The starting design is a nanobody that lies across a helix of its target and the loop that follows. The target is a Phage-Barnase-EndoU-ColicinE5/D-RelE like nuclease 3 domain-containing protein from Clostridia. Nothing here has been assayed: the structures and all effects on binding are model predictions.

Target sequence: MESRFCTYKRVGYLRRKIASELGIGFTGVIYASPGVLKHIIKRHGKQLDKKTRDGILDRMKKILEEPDYIGIYKNEQGQTAVEFIKTMYTNLLLGVEVDEENEYIYVTTMYPITDKKIANRIYSGKLIEMKSIK

Starting nanobody: QVQLVESGGGLVQAGGSLRLSCAASGSTLLFNAMGWYRQAPGKQREVVATSFLRDLTLYADSVKGRFTISRDNDKNTVDLQMNNLKPEDTADYYCRAFYRRLGKPGYDYWGQGTQVTVSS

Folding the sequences together gives this model.
């Protein structure tokens, strides 16, 4: 398991406070593959400012270290997905998938999200503010 | 029982100002959102302004720059400062508080409404 990730970058850590709030039974390192970096640039690069495109790994680390909102859902494949949002001069959503069987966590996407979409996700129960977590 | 108690409505001349206040009593809940809605006669209720916990605020386009929402989480109050009022701002104004945890039902609380009339 560890050796398959030697080319992956460690971008964060799912801390116990967040794992507990989301109902995830383990903590661990969050990885970003070279492929996901290329995917994000290809799909969302025009929506990202130059600083974010040039420092994509550093941006991921910043989002994961101090997120402003978190959320959890099951994707169409039935896998646990977690969203982290940080508000700065623009709001960035970082998506990860949680493989509970293998205790493996990896980045799947990153893109800008509007204030209105954040609000809608709070109302629907898809997101919660980190400030409301004890 | 959570109760929203509203105050500050009334009659004002166009160009004037009013401050609406809303206090949530009967609870120590930290609401995810507190805000103001309005309904003019014959129209649907619409959002005016909402304050979320992370200082996220949303305003209706028609009130941006004229209205300011503010919130005090310790007192569980939300205020709406309404400046440069226009006749089209005439409506019943309702306070709303919303509470939700991840994966749990959401709870909405509404005030009784306070009427604002802006005369020309």
């Amino acid at each position: 398991m560890e050796s398959r990730f030697c080319t992956y970058k460690r971008v964060g850590y799912l801390r116990r406070k967040i794992a507990s709030e989301l109902g995830i039974g383990f903590t661990g390192v969050i990885y970003a593959s070279p492929g996901v970096l290329k995917h994000i640039i290809k799909r969302h690069g025009k929506q990202l400012d130059k600083k974010t495109r040039d420092g994509i790994l550093d941006r991921m680390k910043k989002i994961l270290e101090e997120p402003d909102y978190i959320g959890i859902y099951k994707n169409e494949q039935g896998q646990t997905a977690v969203e982290f949002i940080k508000t700065m001069y623009t709001n960035l959503l970082l998506g990860v998938e949680v493989d509970e069987e293998n205790e493996y966590i990896y980045v799947t996407t990153m893109y800008p999200i509007t204030d209105k979409k954040i609000a809608n996700r709070i109302y629907s129960g898809k997101l919660i503010e980190m400030k409301s977590i004890k | 029982q959570v109760q929203l108690v509203e105050s500050g409505g009334g009659l004002v001349q166009a160009g004037g100002s009013l401050r609406l206040s809303c206090a949530a009593s009967g609870s120590t809940l930290l609401f995810n959102a507190m805000g103001w809605y309005r309904q003019a006669p014959g129209k649907q209720r619409e959002v005016v302004a909402t304050s979320f916990l992370r200082d996220l605020t949303l305003y209706a386009d028609s009130v941006k720059g004229r209205f300011t929402i503010s919130r005090d989480n310790d007192k569980n109050t939300v205020d709406l400062q309404m400046n440069n009022l226009k006749p089209e701002d005439t409506a019943d104004y309702y306070c709303r508080a919303f509470y939700r945890r991840l994966g749990k039902p959401g709870y909405d609380y509404w005030g009784q409404g306070t009427q604002v009339t802006v005369s020309s």

Residues are numbered sequentially along each chain, without an antibody numbering scheme. The binder's A33, F52 and F98 gather around the target's Y123. In CDR2, L56 and L58 rest on the same helix near target D115, while R54 forms a salt bridge with target D68. CDR1's N32 hydrogen-bonds to target E129, and CDR3's R100 to L102 follow the target from Y123 to I128. Each variant is compared with the parent sequence, the best design so far.

The first swap, L56→M in CDR2, is predicted to improve binding. Leucine packs only against the target's D115, whereas methionine also reaches I118 and A119. Its longer, flexible side chain probably settles better along the helix. This variant becomes the parent sequence.

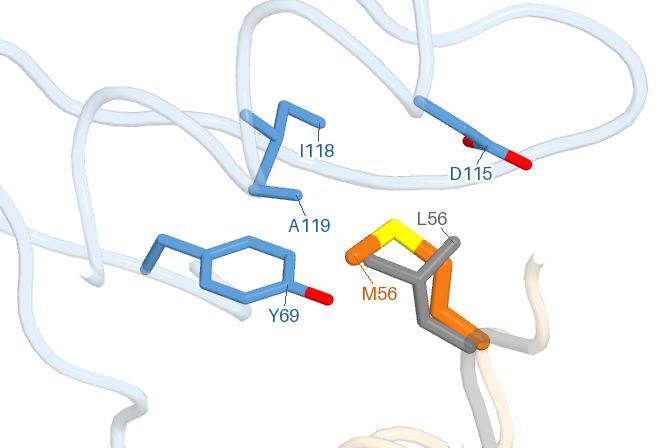
L56→M beside target D115, I118 and A119, with the old side chain gray, the new one orange and target residues blue. Throughout, dashed lines are the polar contacts of just the one model drawn; the text goes by what most predictions agree on, which may be fewer bonds.

Combining N32→W in CDR1 with R54→Y in CDR2 is predicted to impair binding severely. In the parent, N32 hydrogen-bonds to target E129 and R54 pairs with target D68. The variant cannot be placed reliably, so its contacts are unknown. Two bulky rings may crowd these polar sites, but neither can be singled out.

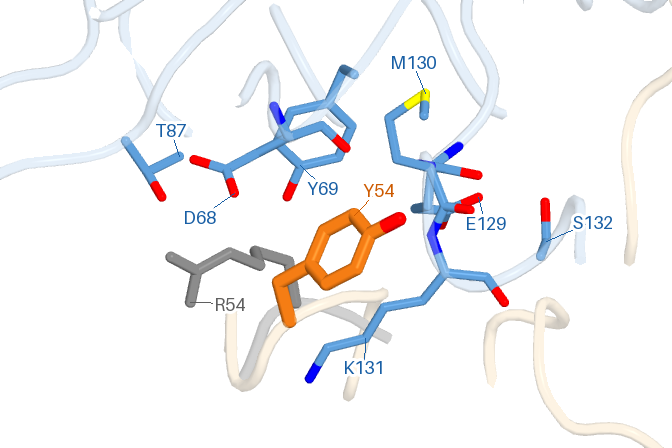
R54→Y, laid onto the parent's pose, near target D68, Y69 and E129.

The next variant carries L53→H and R100→T and is predicted to impair binding. H53 stays against target E129 and adds a backbone hydrogen bond to Y69. In CDR3, however, threonine appears too short to replace arginine's hydrogen bond to the target's Y123 backbone or its packing on S124 and G125. The neighboring R101 also leaves target I128.

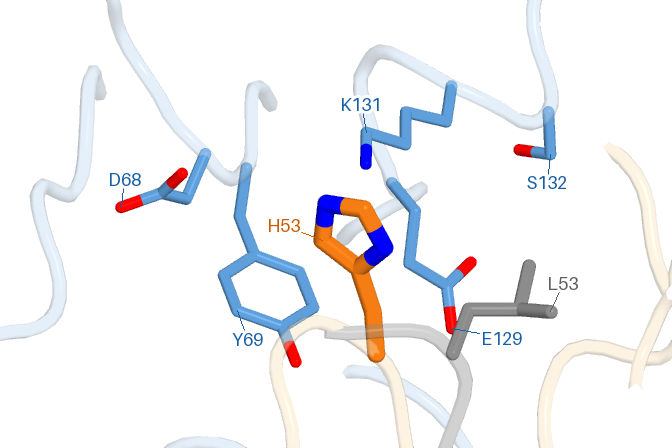
L53→H near target Y69 and E129.

T50→R in CDR2 together with L102→I in CDR3 is predicted to impair binding. R50 packs against target Y123, which threonine only grazed. I102 keeps target I128 but trades L127 for L22, and R100 loses target S124. Isoleucine branches closer to the backbone than leucine and may fit this loop less well, though the added charge at 50 could also be responsible.

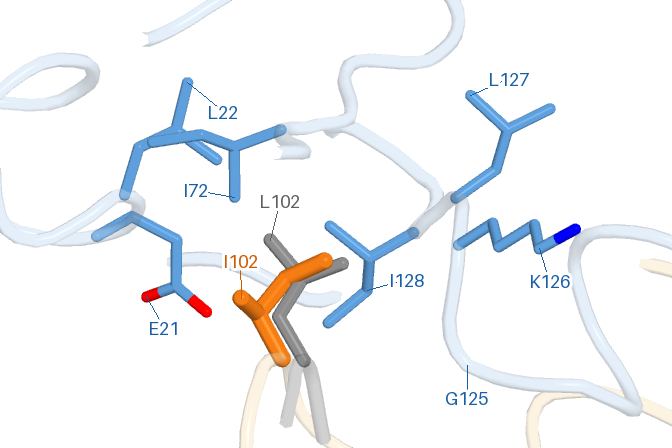
L102→I among target L22, L127 and I128.

With L53→G and F98→Y, the variant is predicted to impair binding sharply. Glycine gives up most of leucine's packing on target E129. Y98 still meets target Y123, and the binder's R96 and R100 gain contacts with it, but A33 and F52 lose theirs. A gap at 53 and a rearranged cluster around Y123 are both plausible causes.

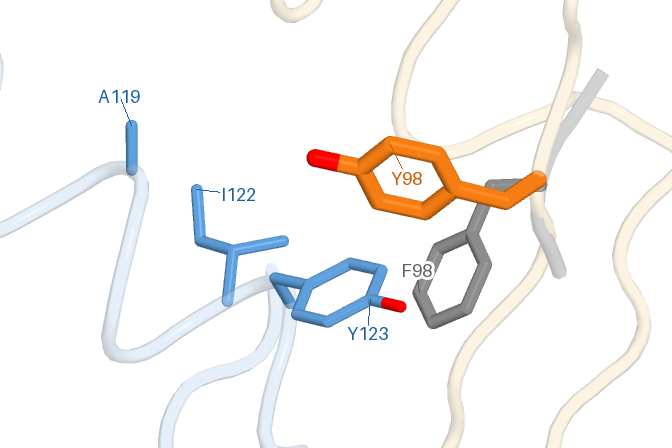
F98→Y beside target A119, I122 and Y123.

Pairing R54→G with G103→N in CDR3 is predicted to improve binding. Position 54 loses its salt bridge to target D68, but the binder's D55 forms one with target K131. N103 makes a backbone-to-backbone hydrogen bond with target G125, and L102 gains target K126. Since the new hydrogen bond uses no side chain, asparagine may help by shaping the loop. Both swaps enter the parent sequence.

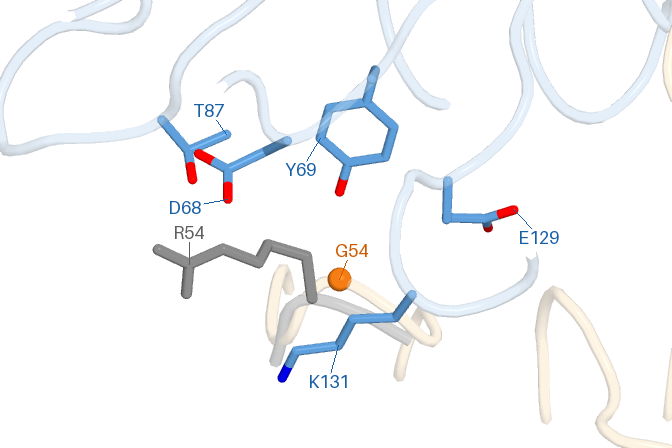
R54→G near target D68, Y69, E129 and K131.

On its own, F98→M is predicted to leave binding about the same. Methionine packs on target Y123 as phenylalanine does, suggesting that a flexible hydrophobic chain can stand in for the ring. Nearby contacts shift without net benefit, and the parent keeps F98.

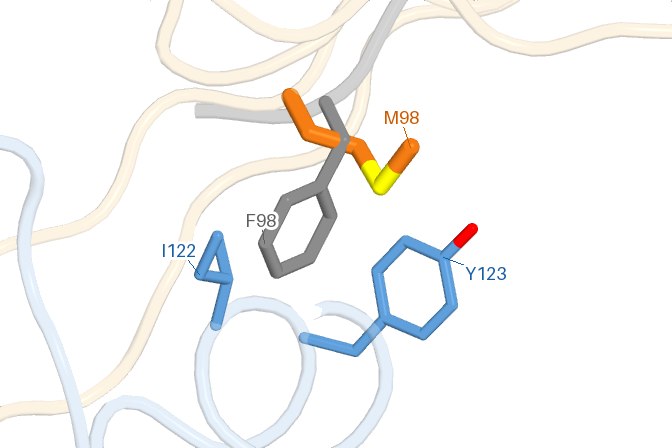
F98→M beside target I122 and Y123.

Two CDR2 swaps, G54→T and L58→I, are together predicted to improve binding. Where glycine made scant contact, threonine packs against target D68, Y69 and E129 and hydrogen-bonds to Y69. The backbone of L53 also gains a hydrogen bond to target E129. I58 touches the same target residues as leucine, D115 and K116. The contacts suggest that a small polar side chain suits position 54, although the swaps are not tested separately. Both are carried forward.

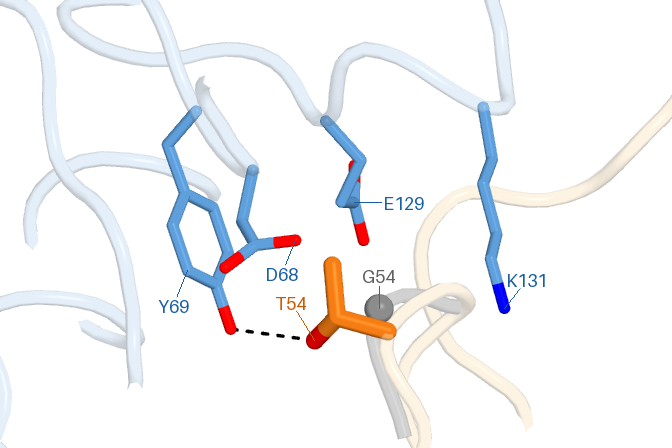
G54→T among target D68, Y69 and E129.

The single swap M56→V is predicted to impair binding drastically. Methionine spans target D115, I118 and A119, while the valine variant yields no dependable complex. A short chain that branches next to the backbone probably cannot reach the helix as methionine or even leucine does.

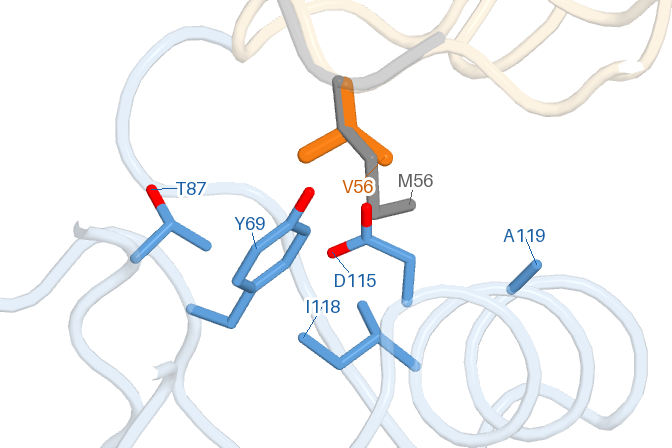
M56→V near target D115, I118 and A119.

R96→K, at the base of CDR3, is predicted to make little difference to binding. Lysine keeps the positive charge and hydrogen-bonds to target Y123, where arginine packed. A33 and F52 lose contact with that tyrosine, which may offset the gain. The parent is unchanged.

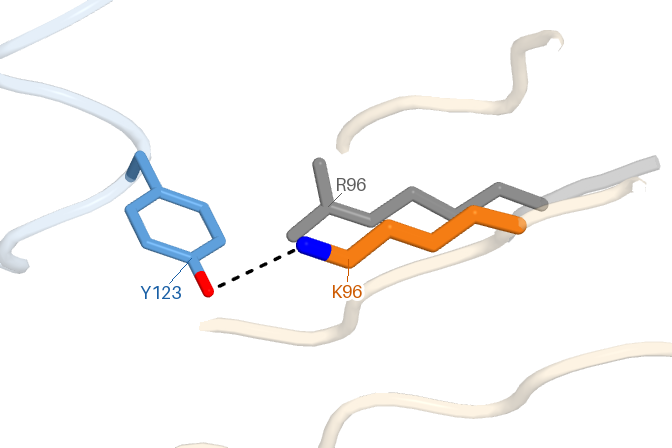
R96→K beside target Y123.

Restoring both leucines, with M56→L and I58→L, is predicted to leave binding roughly level. L56 holds target D115 and I118 but loses A119, and L58 only brushes D115 and A119. The thinner contacts do not explain the even result, but leucine seems tolerable in this setting. M56 and I58 stay.

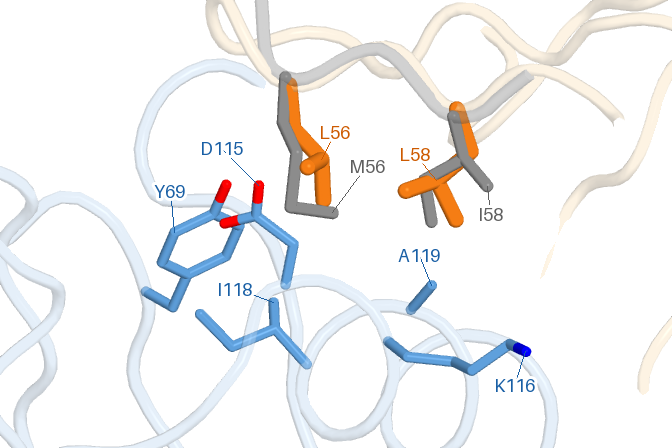
M56→L and I58→L along target D115, K116, I118 and A119.

A variant with T54→Y and F98→M is predicted to impair binding. Y54 hydrogen-bonds to the target's backbone at D68, M130 and K131, yet the bond to Y69 disappears, as does L53's backbone bond to target E129. M98 still packs on target Y123. Because F98→M was neutral in an earlier parent, the bulky tyrosine is the likelier cause, despite its new contacts.

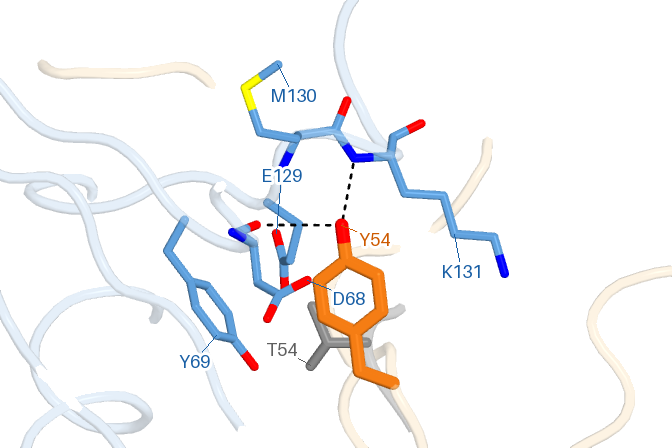
T54→Y among target D68, Y69, E129, M130 and K131.

Introducing L53→F and I58→V is predicted to impair binding heavily. F53 keeps the backbone bond to target E129 but no longer packs against it, and V58 retains target D115 and K116. The binder's T54 and D61 gain polar contacts, while R101 loses both target I128 and its hydrogen bonds to S132. The larger ring may be displacing that part of CDR3.

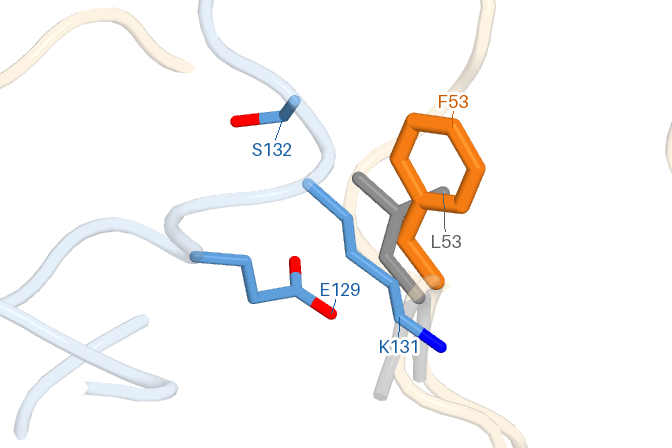
L53→F beside target E129, K131 and S132.

L30→W in CDR1, made alongside T54→I, is predicted to impair binding greatly. Tryptophan, like leucine, hardly reaches target K131. Isoleucine preserves threonine's packing but has no hydroxyl to bond with target Y69, and R101 again loses target I128 and S132. Either the added bulk at 30 or the lost polarity at 54 could contribute.

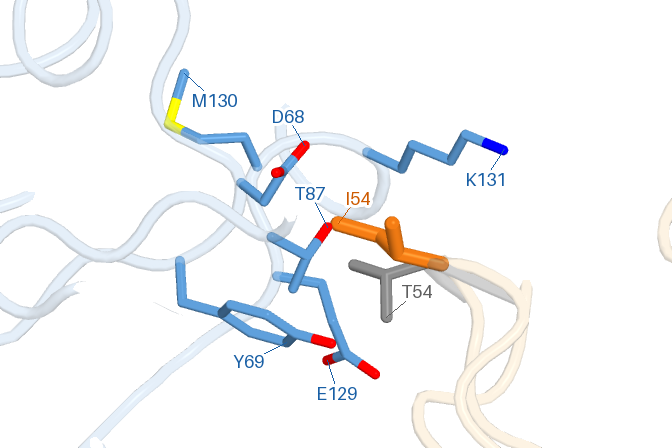
T54→I among target D68, Y69, E129 and K131.

Together, T54→G and M56→L are predicted to impair binding. Glycine gives up the hydrogen bond to target Y69 and most of the surrounding packing, and L53's backbone bond to target E129 goes too. L56 loses target A119. As leucine at 56 was tolerated alongside T54, losing the threonine probably matters more.

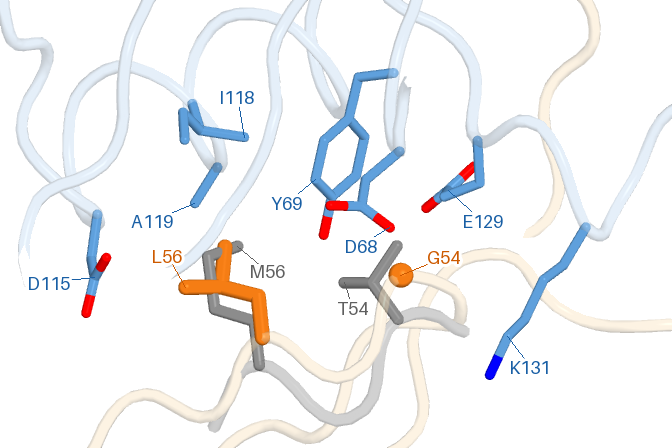
T54→G and M56→L near target Y69, E129, D115, I118 and A119.

The best design overall is the parent sequence carrying R54→T, L56→M, L58→I and G103→N. It is predicted to bind far better than the start, with a confidently modelled interface.

Final nanobody: QVQLVESGGGLVQAGGSLRLSCAASGSTLLFNAMGWYRQAPGKQREVVATSFLTDMTIYADSVKGRFTISRDNDKNTVDLQMNNLKPEDTADYYCRAFYRRLNKPGYDYWGQGTQVTVSS

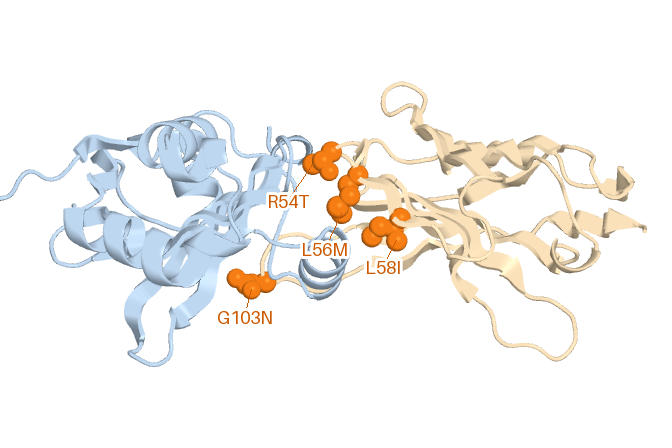
The final complex, with the target pale blue, the binder pale orange and side chains that differ from the start as orange spheres.

Against this target, the predictions favor hydrophobic cover along the helix from D115 to Y123. Binder position 56 needs reach, ideally methionine, and 58 takes isoleucine or leucine. A33, F52 and F98 surround the target's Y123, with methionine acceptable at 98 and either arginine or lysine at 96. At 54, small polar threonine is favored against target D68, Y69 and E129, and the original salt bridge appears dispensable. Leucine is best kept at 53, where every replacement belongs to a poorer variant. In CDR3, R100, R101, L102 and N103 hold the target's stretch from Y123 to S132 through packing and hydrogen bonds, several of them to its backbone.

The clearest thing to avoid is valine at 56. Evidence from paired swaps also argues against large rings at 30, 32, 53 and 54, shortening R100, and changes that pull R101 off the target.